# Designing a minibinder for a Mangrovimonas DUF306 protein

Our target is a DUF306 domain-containing protein from Mangrovimonas.

Target sequence: MLTACKSSKQTTSSNNNTTSISLTDTPWKLVELQGQKITDMTPQPYLYLDSKTNRAGGNSGCNGFGGSYTLENDYGIKLSGLISTMKACPDMSTEKAFLKVLESVDNYTIVNGVLSLNKAKMATLAKFEVDQSVMD

Starting binder sequence: DEQGLLEFDSLEQLRRFAERLLAEGFRPERNPPSERKLVLKSPEAEAELWPNFPKRIWVMFRATKRAAELILRIFREVQQ

The predicted pose of the binder on its target:
């Protein structure tokens, strides 16, 4: 006899729409940059792409940044006109690297809630996870 | 032309900034393309005021060197 233990009484709502995460209008917390994990930063680096204005913005560490983006066929993305605020902070290395990566990427993928920004077909340069709290 | 991004701590600071630009002769764009921003223009500058983008209070500007110096001075003054 087959043994099937299904003691779950919960109302498991099959949320069939929860796997589709939009690139735009999503707060993307930076979790990896050029192969290094990004943890416990204040303020947290993030990227946000506004679909109504095509403005890009976020925080790169110490400073905020803003600019524009365009989307192209087959997951193409270009960010341009990136400018930042002018705070001086003790360590600017992550900020400089993040902004440089953003200027260089040309495509993206989203898999299991992870956004990857890539250059050509060779390397993922940054990874992000959804985190609404980075916009607080 | 020069470009810049200014971040404000409060909507009150942004309001004071906007009032100072109006006093300097900036005028609002008659038909702004979005409710999410206000555009103030002069012959030497354009300032996009974002009261909530993305959940931040920002001004993005493009200006001649002279107008950028004015904009930056006003920015510093409204933060006092």
């Amino acid at each position: 006899m087959l043994t099937a233990c299904k003691s779950s009484k919960q109302t498991t709502s099959s949320n069939n729409n929860t796997t589709s995460i939009s690139l735009t209008d999503t707060p993307w917390k930076l979790v990896e940059l050029q192969g290094q994990k990004i943890t416990d930063m204040t303020p947290q680096p993030y990227l946000y792409l506004d679909s109504k204005t095509n403005r890009a913005g976020g925080n790169s560490g110490c400073n905020g940044f803003g600019g524009s983006y365009t989307l192209e066929n087959d997951y193409g993305i270009k960010l341009s006109g990136l400018i930042s605020t002018m705070k001086a902070c003790p360590d600017m290395s992550t900020e400089k690297a993040f902004l440089k990566v953003l200027e260089s990427v040309d495509n993206y993928t989203i898999v299991n809630g992870v956004l990857s920004l890539n250059k050509a077909k060779m390397a993922t340069l940054a990874k992000f996870e959804v985190d609404q709290s980075v916009m607080d | 032309d020069e470009q810049g991004l200014l971040e404000f701590d409060s909507l009150e600071q942004l309001r004071r900034f906007a009032e100072r630009l109006l006093a300097e002769g900036f005028r609002p764009e008659r038909n702004p393309p979005s409710e999410r921003k206000l555009v103030l223009k002069s012959p030497e500058a354009e300032a996009e005021l974002w009261p909530n983008f993305p959940k931040r209070i920002w001004v993005m500007f493009r200006a001649t060197k002279r107008a950028a110096e004015l904009i930056l001075r006003i920015f510093r003054e409204v933060q006092q």

Every structure and binding outcome we discuss is a computational prediction, and none has been measured.

## The binder's strands and the loops beside them

We begin with two binder edits, Glu48→Pro in the third strand and Arg56→Gln in a loop, and the modelled interface deteriorates. Glu48 forms a salt bridge with the target's Arg55, whereas proline makes no lasting contact. Glutamine keeps the hydrogen bond that arginine makes to target Tyr46. Suspicion therefore falls on the proline, which removes a charge and suits strands poorly, although we cannot separate the edits. The starting design remains the incumbent, our best so far.

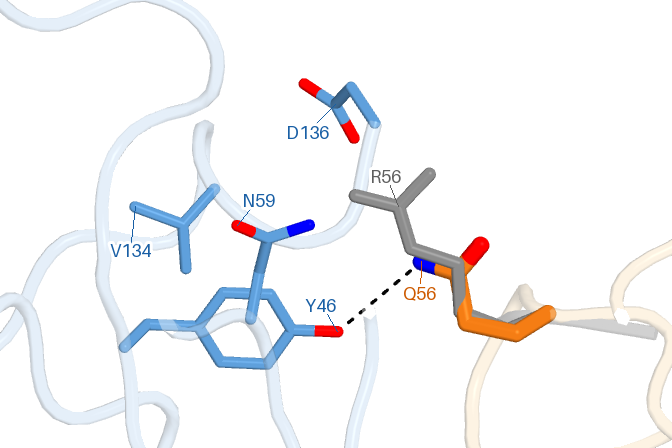
Binder Arg56→Gln beside target Tyr46, Asn59, Val134 and Asp136, with the old side chain gray, the new one orange and the target's residues blue. Dashes in these pictures mark polar contacts in a single prediction; the text counts only contacts that most of the models share.

Leu5→Gln, in the binder's first strand, is predicted to be severely damaging. Leucine rests against target Phe65, Ile83, Ser84 and Thr85. With glutamine, the binder cannot be placed reliably, so we have no new contacts to read. A long polar side chain is plausibly a poor partner for the oily phenylalanine and isoleucine. We keep leucine.

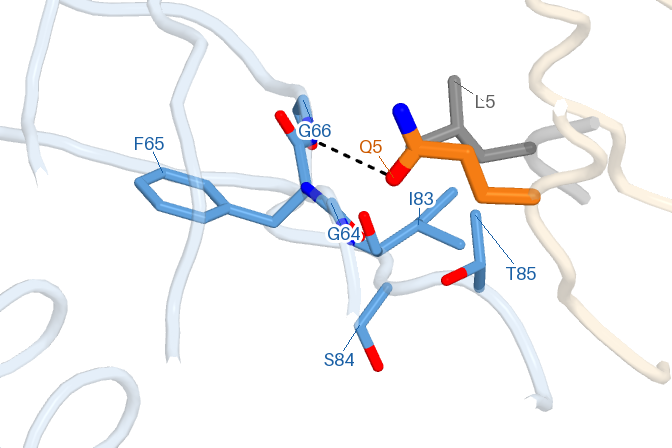
Binder Leu5→Gln among target residues including Phe65, Ile83, Ser84 and Thr85.

Now take Glu35→Pro, in a binder loop. The modelled interface improves greatly, and this mutant becomes the incumbent. Neither residue holds a contact with the target, so the changes lie elsewhere. Binder Gln3 now meets target Ile83, binder Phe53 adds target Tyr48, and binder Trp50 trades target Thr53 for Gly66. Meanwhile binder Arg36 loses its salt bridge to target Asp50, and binder Met60 leaves target Arg55. Proline restricts the backbone, so we might infer that it steadies the loop in a shape that seats the binding face better.

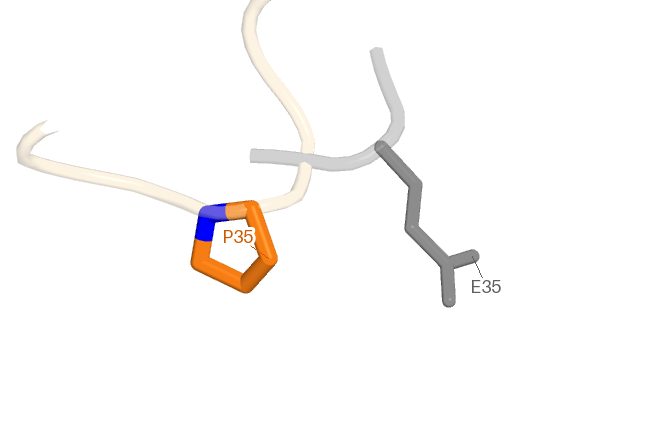
Binder Glu35→Pro, with the old binder laid onto the new pose and no target residue near enough to draw.

## Around target Arg55 and the target's tail

With Lys55→Phe, in another binder loop, the modelled interface deteriorates. Lysine lies against target Met135 and pairs with Asp136, at the very end of the target chain. Phenylalanine keeps neither contact, and binder Trp58 also loses target Gly57. A flexible, positive side chain seems to suit this acidic tail better than a neutral ring, and lysine stays.

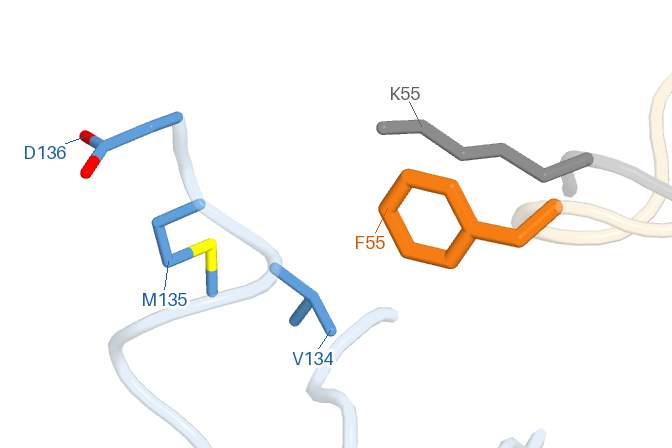
Binder Lys55→Phe beside target Val134, Met135 and Asp136.

The next mutant combines the loop edit Lys37→Met with Glu48→Pro and is predicted to be highly damaging. Binder Lys37 only grazes target Thr53 and Arg55, while methionine settles against that arginine. But the proline again removes the salt bridge to it, leaving a faint touch. The added packing apparently cannot make up for this, though methionine may do harm of its own. Neither edit is kept.

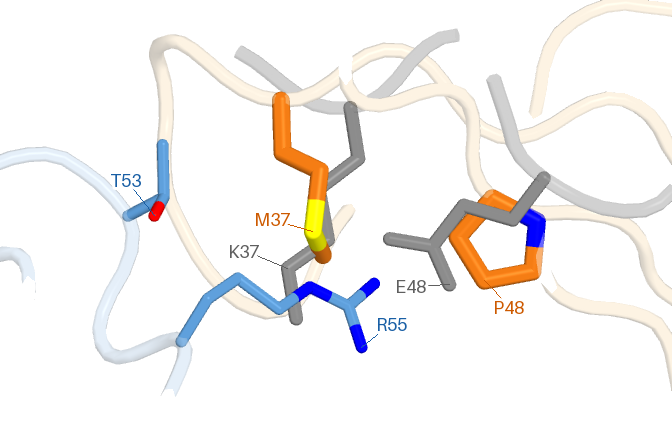
Binder Lys37→Met and Glu48→Pro near target Thr53 and Arg55.

What about Trp50→Asn together with Lys55→Tyr? The modelled interface deteriorates sharply, and no dependable binding arrangement emerges. In the incumbent, Trp50 extends from the third strand over target Arg55, Gly66 and Gly67. Glycines leave backbone exposed for a broad ring to cover, and asparagine is probably too small and polar for that job. Tyrosine also removes the charge that pairs with target Asp136, so either edit could be responsible.

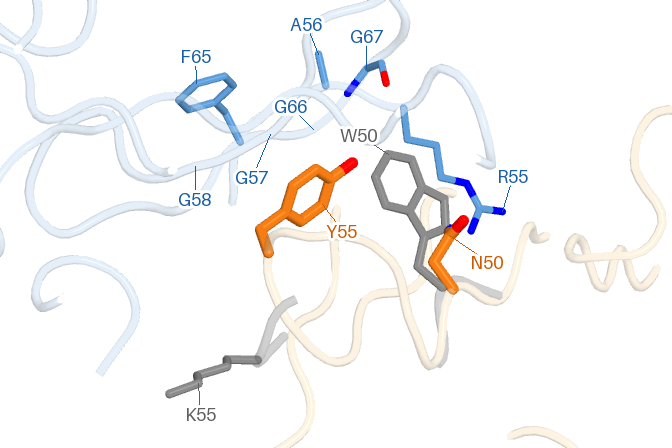
Binder Lys55→Tyr and Trp50→Asn, laid onto the earlier design's pose, with target residues including Arg55, Phe65, Gly66 and Gly67.

Pairing Arg56→Gln with Met60→Asn is predicted to be very damaging. Binder Arg56 now merely brushes target Tyr46 and Asn59, while Met60, on the fourth strand, lies against target Gly66 and Ile83. The mutant's position on the target is too uncertain to interpret. Putting a short amide beside isoleucine looks like the costlier change, but that is an inference from the old contacts alone.

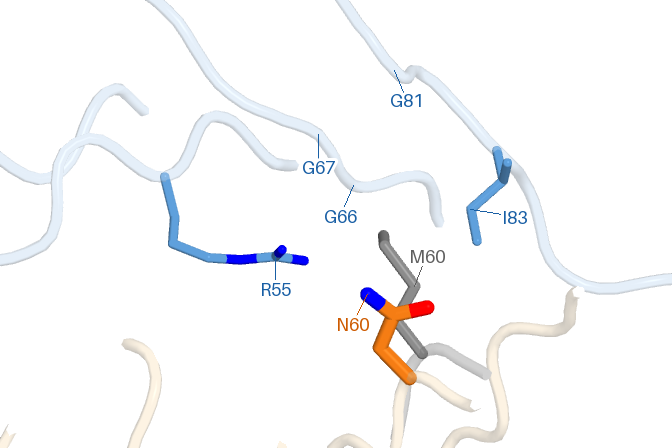
Binder Met60→Asn with target Arg55, Gly66, Gly67, Gly81 and Ile83.

When the binder takes Phe53→Leu and Met60→Glu, the modelled interface deteriorates badly. From its loop, Phe53 covers target Tyr48, Asp50, Arg55, Ala56 and Gly57, whereas leucine reaches only Thr53 and Arg55. Glu60 still touches target Ile83 and gains a salt bridge to target Arg55, but binder Glu48 loses its own bridge to that arginine. Notice that a new salt bridge may simply replace an old one, here alongside a loss of aromatic packing. The incumbent stands.

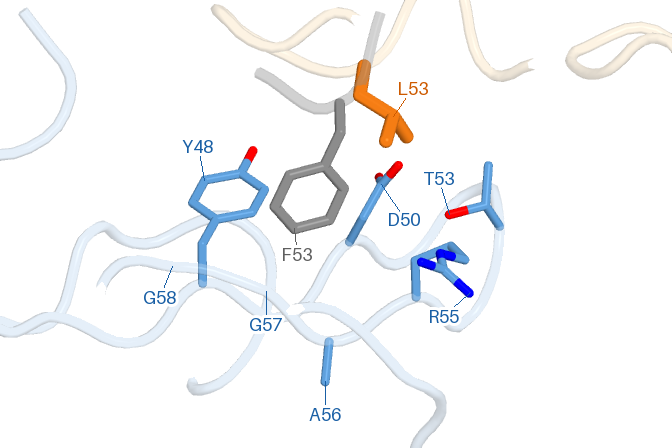
Binder Phe53→Leu among target residues including Tyr48, Asp50, Thr53, Arg55 and Gly57.

## The rim of the interface

Back on the binder's first strand, Glu7→Arg is predicted to be strongly damaging. Glutamate only skims target Thr85, and arginine finds no stable partner, while binder Arg56 gains a hydrogen bond to the backbone of target Met135. These contacts do not explain so large an effect. The charge reversal might matter, and we keep glutamate.

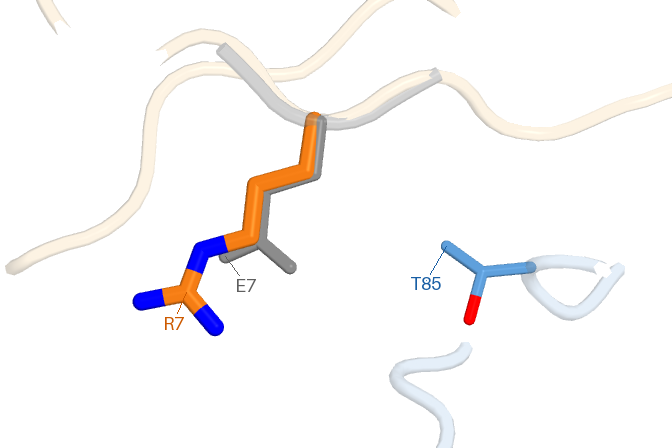
Binder Glu7→Arg near target Thr85.

Here is Lys55→Tyr on its own, and the modelled interface deteriorates steeply. Tyrosine preserves the packing against target Met135 but cannot form the salt bridge to Asp136. Both aromatic replacements thus fare worse than lysine, which suggests that touching the tail is no substitute for lysine's charge or flexibility. It also means we cannot pin the earlier paired result on Trp50→Asn.

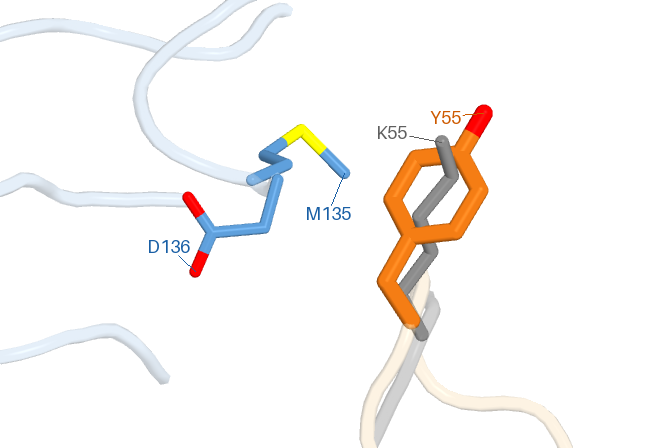
Binder Lys55→Tyr beside target Met135 and Asp136.

Two loop edits come next, Lys37→Leu and Arg56→Met, and together they are predicted to be advantageous. Leu37 stays marginal, just reaching target Thr53. Met56 exchanges arginine's glancing contacts with target Tyr46 and Asn59 for packing against Gly58, where an uncharged, flexible chain may lie more comfortably on exposed backbone.

The whole binder also shifts. Its Pro33 meets target Thr53, its Arg36 leaves target Lys52 and regains the bridge to Asp50, and its Trp50 trades target Gly66 for Asp50. Binder Leu5 lets go of target Ser84. We cannot credit either edit alone, and both join Pro35 in the new incumbent.

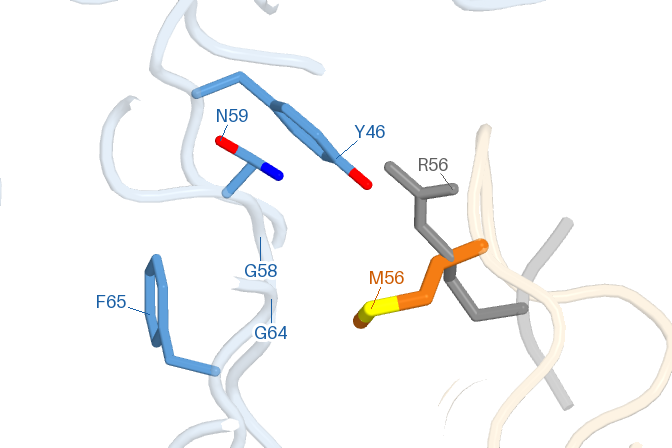
Binder Arg56→Met with target Tyr46, Gly58, Asn59, Gly64 and Phe65.

## The strands facing target Phe65 and Ile83, and a binder helix

Gln3→Ser with Trp58→Leu is predicted to be tolerated, leaving us about level. On the binder's first strand, glutamine and serine alike only graze target Ile83. On the fourth, tryptophan's packing against target Gly66 gives way to leucine's light touch on Phe65. Elsewhere, binder Ser34 engages target Lys52 and Thr53 and binder Leu5 recovers target Ser84, while contacts with target Asp50 drop away. Such rearrangement may offset the loss of the large ring. We carry neither edit forward.

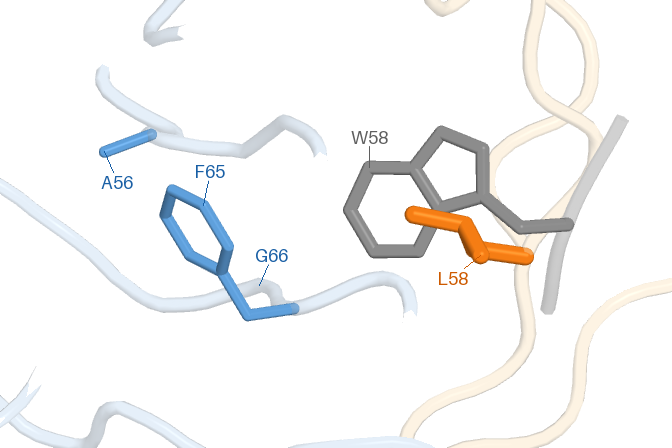
Binder Trp58→Leu near target Ala56, Phe65 and Gly66.

After Ile71→Leu, in the binder's second helix, the modelled interface holds steady. Neither side chain has a persistent target contact, though binder Met56 adds packing against target Gly64. That fits a conservative exchange away from the binding face, and the incumbent is unchanged.

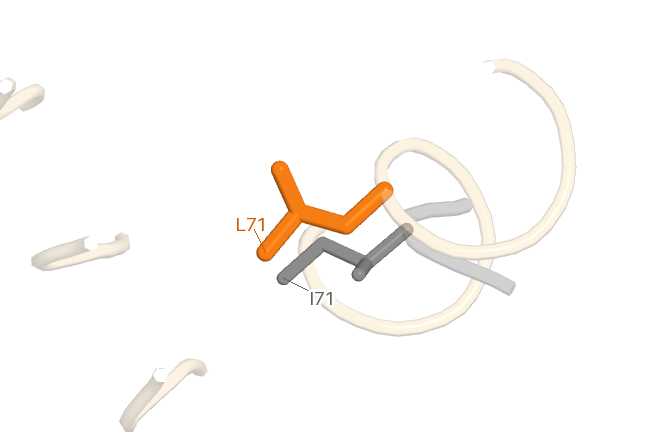
Binder Ile71→Leu, with no target residue near enough to draw.

We return to the first strand for Leu5→Thr, which is predicted to be tolerated. Threonine still sits against target Phe65 and Ile83 and adds a hydrogen bond to the backbone of Ile83. It gives up target Thr85, and binder Met60 loses target Ile83. Compare glutamine, tried in the starting design: polarity alone seems not to be the problem. Threonine is compact, retains a methyl group for packing, and finds a hydrogen-bond partner. With no clear gain, leucine stays.

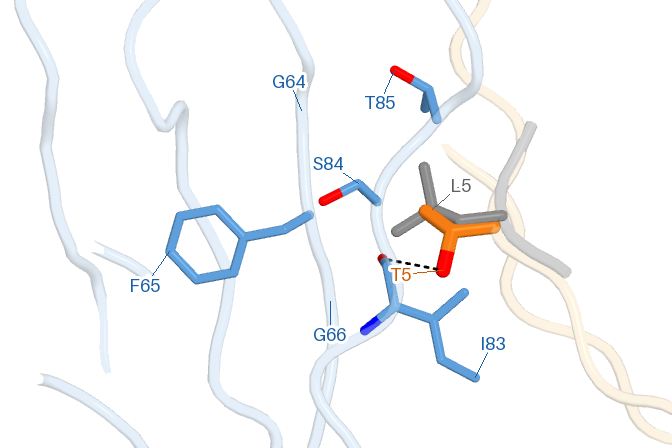
Binder Leu5→Thr among target residues including Phe65, Ile83, Ser84 and Thr85.

## The loops near target Tyr48 and Thr53

Asn52→Ser, in a binder loop, leaves the modelled interface about as good as before. Neither small polar residue engages the target consistently. Binder Arg36 loses its salt bridge to target Asp50 at no evident cost, which suggests that this pairing contributes little. We stay with the incumbent.

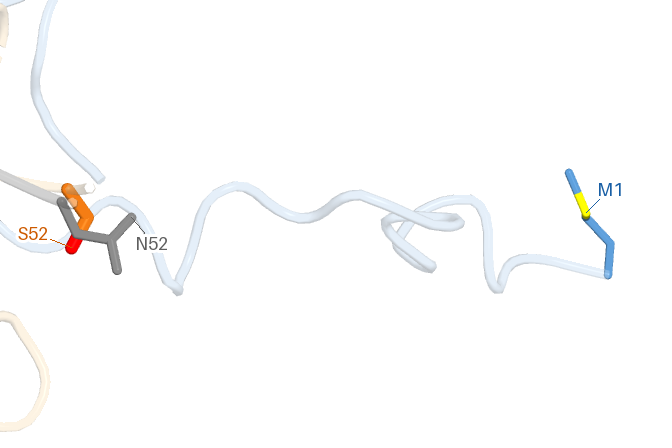
Binder Asn52→Ser with target Met1.

The mutant carrying Pro33→Arg and Met56→Gln is predicted to be tolerated. Proline's packing against target Thr53 gives way to a hydrogen bond from the backbone of binder Arg33 to target Asn54. Glutamine abandons methionine's contact with target Gly58 and just brushes Tyr46. The binder shifts, so its Ser34 hydrogen bonds to target Thr53 and Arg55, while its Arg36 and Trp50 withdraw from target Asp50. The new polar contacts may balance the losses, and neither edit is adopted.

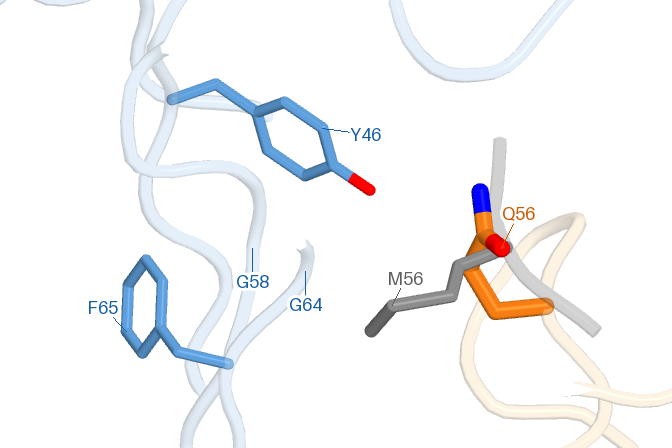
Binder Met56→Gln with target Tyr46, Gly58, Gly64 and Phe65.

Consider Phe53→His, where the modelled interface deteriorates dramatically. Phenylalanine lies against target Tyr48 and Gly57, while histidine instead hydrogen bonds to target Asp50. The binder moves, and its Pro54 loses a backbone hydrogen bond to target Tyr46. Taken with the earlier mutant containing leucine here, this suggests that the site favors a ring that is both flat and nonpolar.

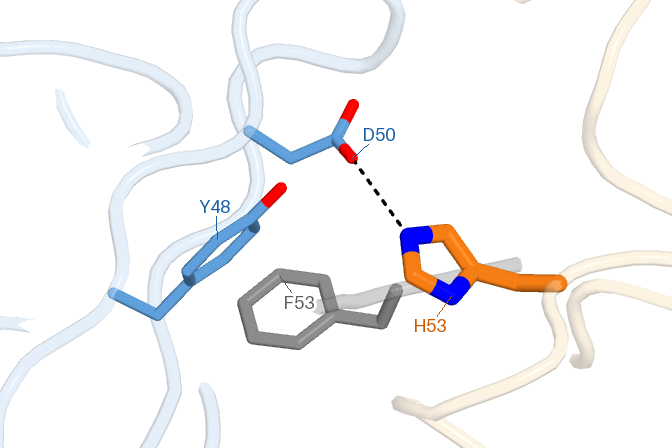
Binder Phe53→His near target Tyr48 and Asp50, with the old binder laid onto the new pose.

## The whole binding face

Our best design overall carries Glu35→Pro, Lys37→Leu and Arg56→Met. Its interface is modelled with confidence and is predicted to be far better than the one we start from.

Final binder sequence: DEQGLLEFDSLEQLRRFAERLLAEGFRPERNPPSPRLLVLKSPEAEAELWPNFPKMIWVMFRATKRAAELILRIFREVQQ

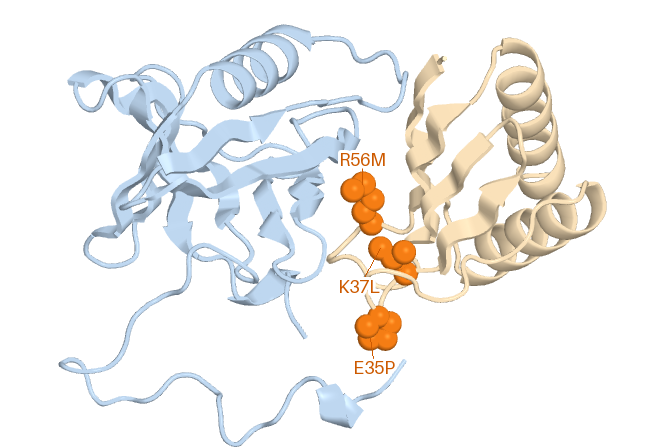
The final complex, with the target pale blue, the binder pale orange and the side chains that differ from the start as orange spheres.

So what does this target want? The predictions favor nonpolar coverage of its glycine-rich strands and their neighbors. The clearest cases are phenylalanine at binder position 53, against target Tyr48 and Gly57, and leucine or threonine at position 5, against target Phe65 and Ile83. They also appear to favor binder Glu48 paired with target Arg55, binder Trp50 lying over that arginine, and binder Met60 on target Gly66 and Ile83, though these positions change only in paired edits.

Around that center, the predictions favor the binder's Lys55, which ends up against target Tyr46 and Val134, along with Glu7, the loop proline at 35, and Leu37 and Met56 as a pair. Binder positions 3, 33, 52, 58 and 71 accept the replacements tried, as does 56 when glutamine accompanies Arg33.

On the binder, the predictions argue against glutamine at 5, arginine at 7, histidine at 53 and phenylalanine or tyrosine at 55. Less certainly, they disfavor proline at 48 and asparagine or glutamate at 60. Above all, they caution against giving up the aromatic packing at position 53, even when a new hydrogen bond appears in its place.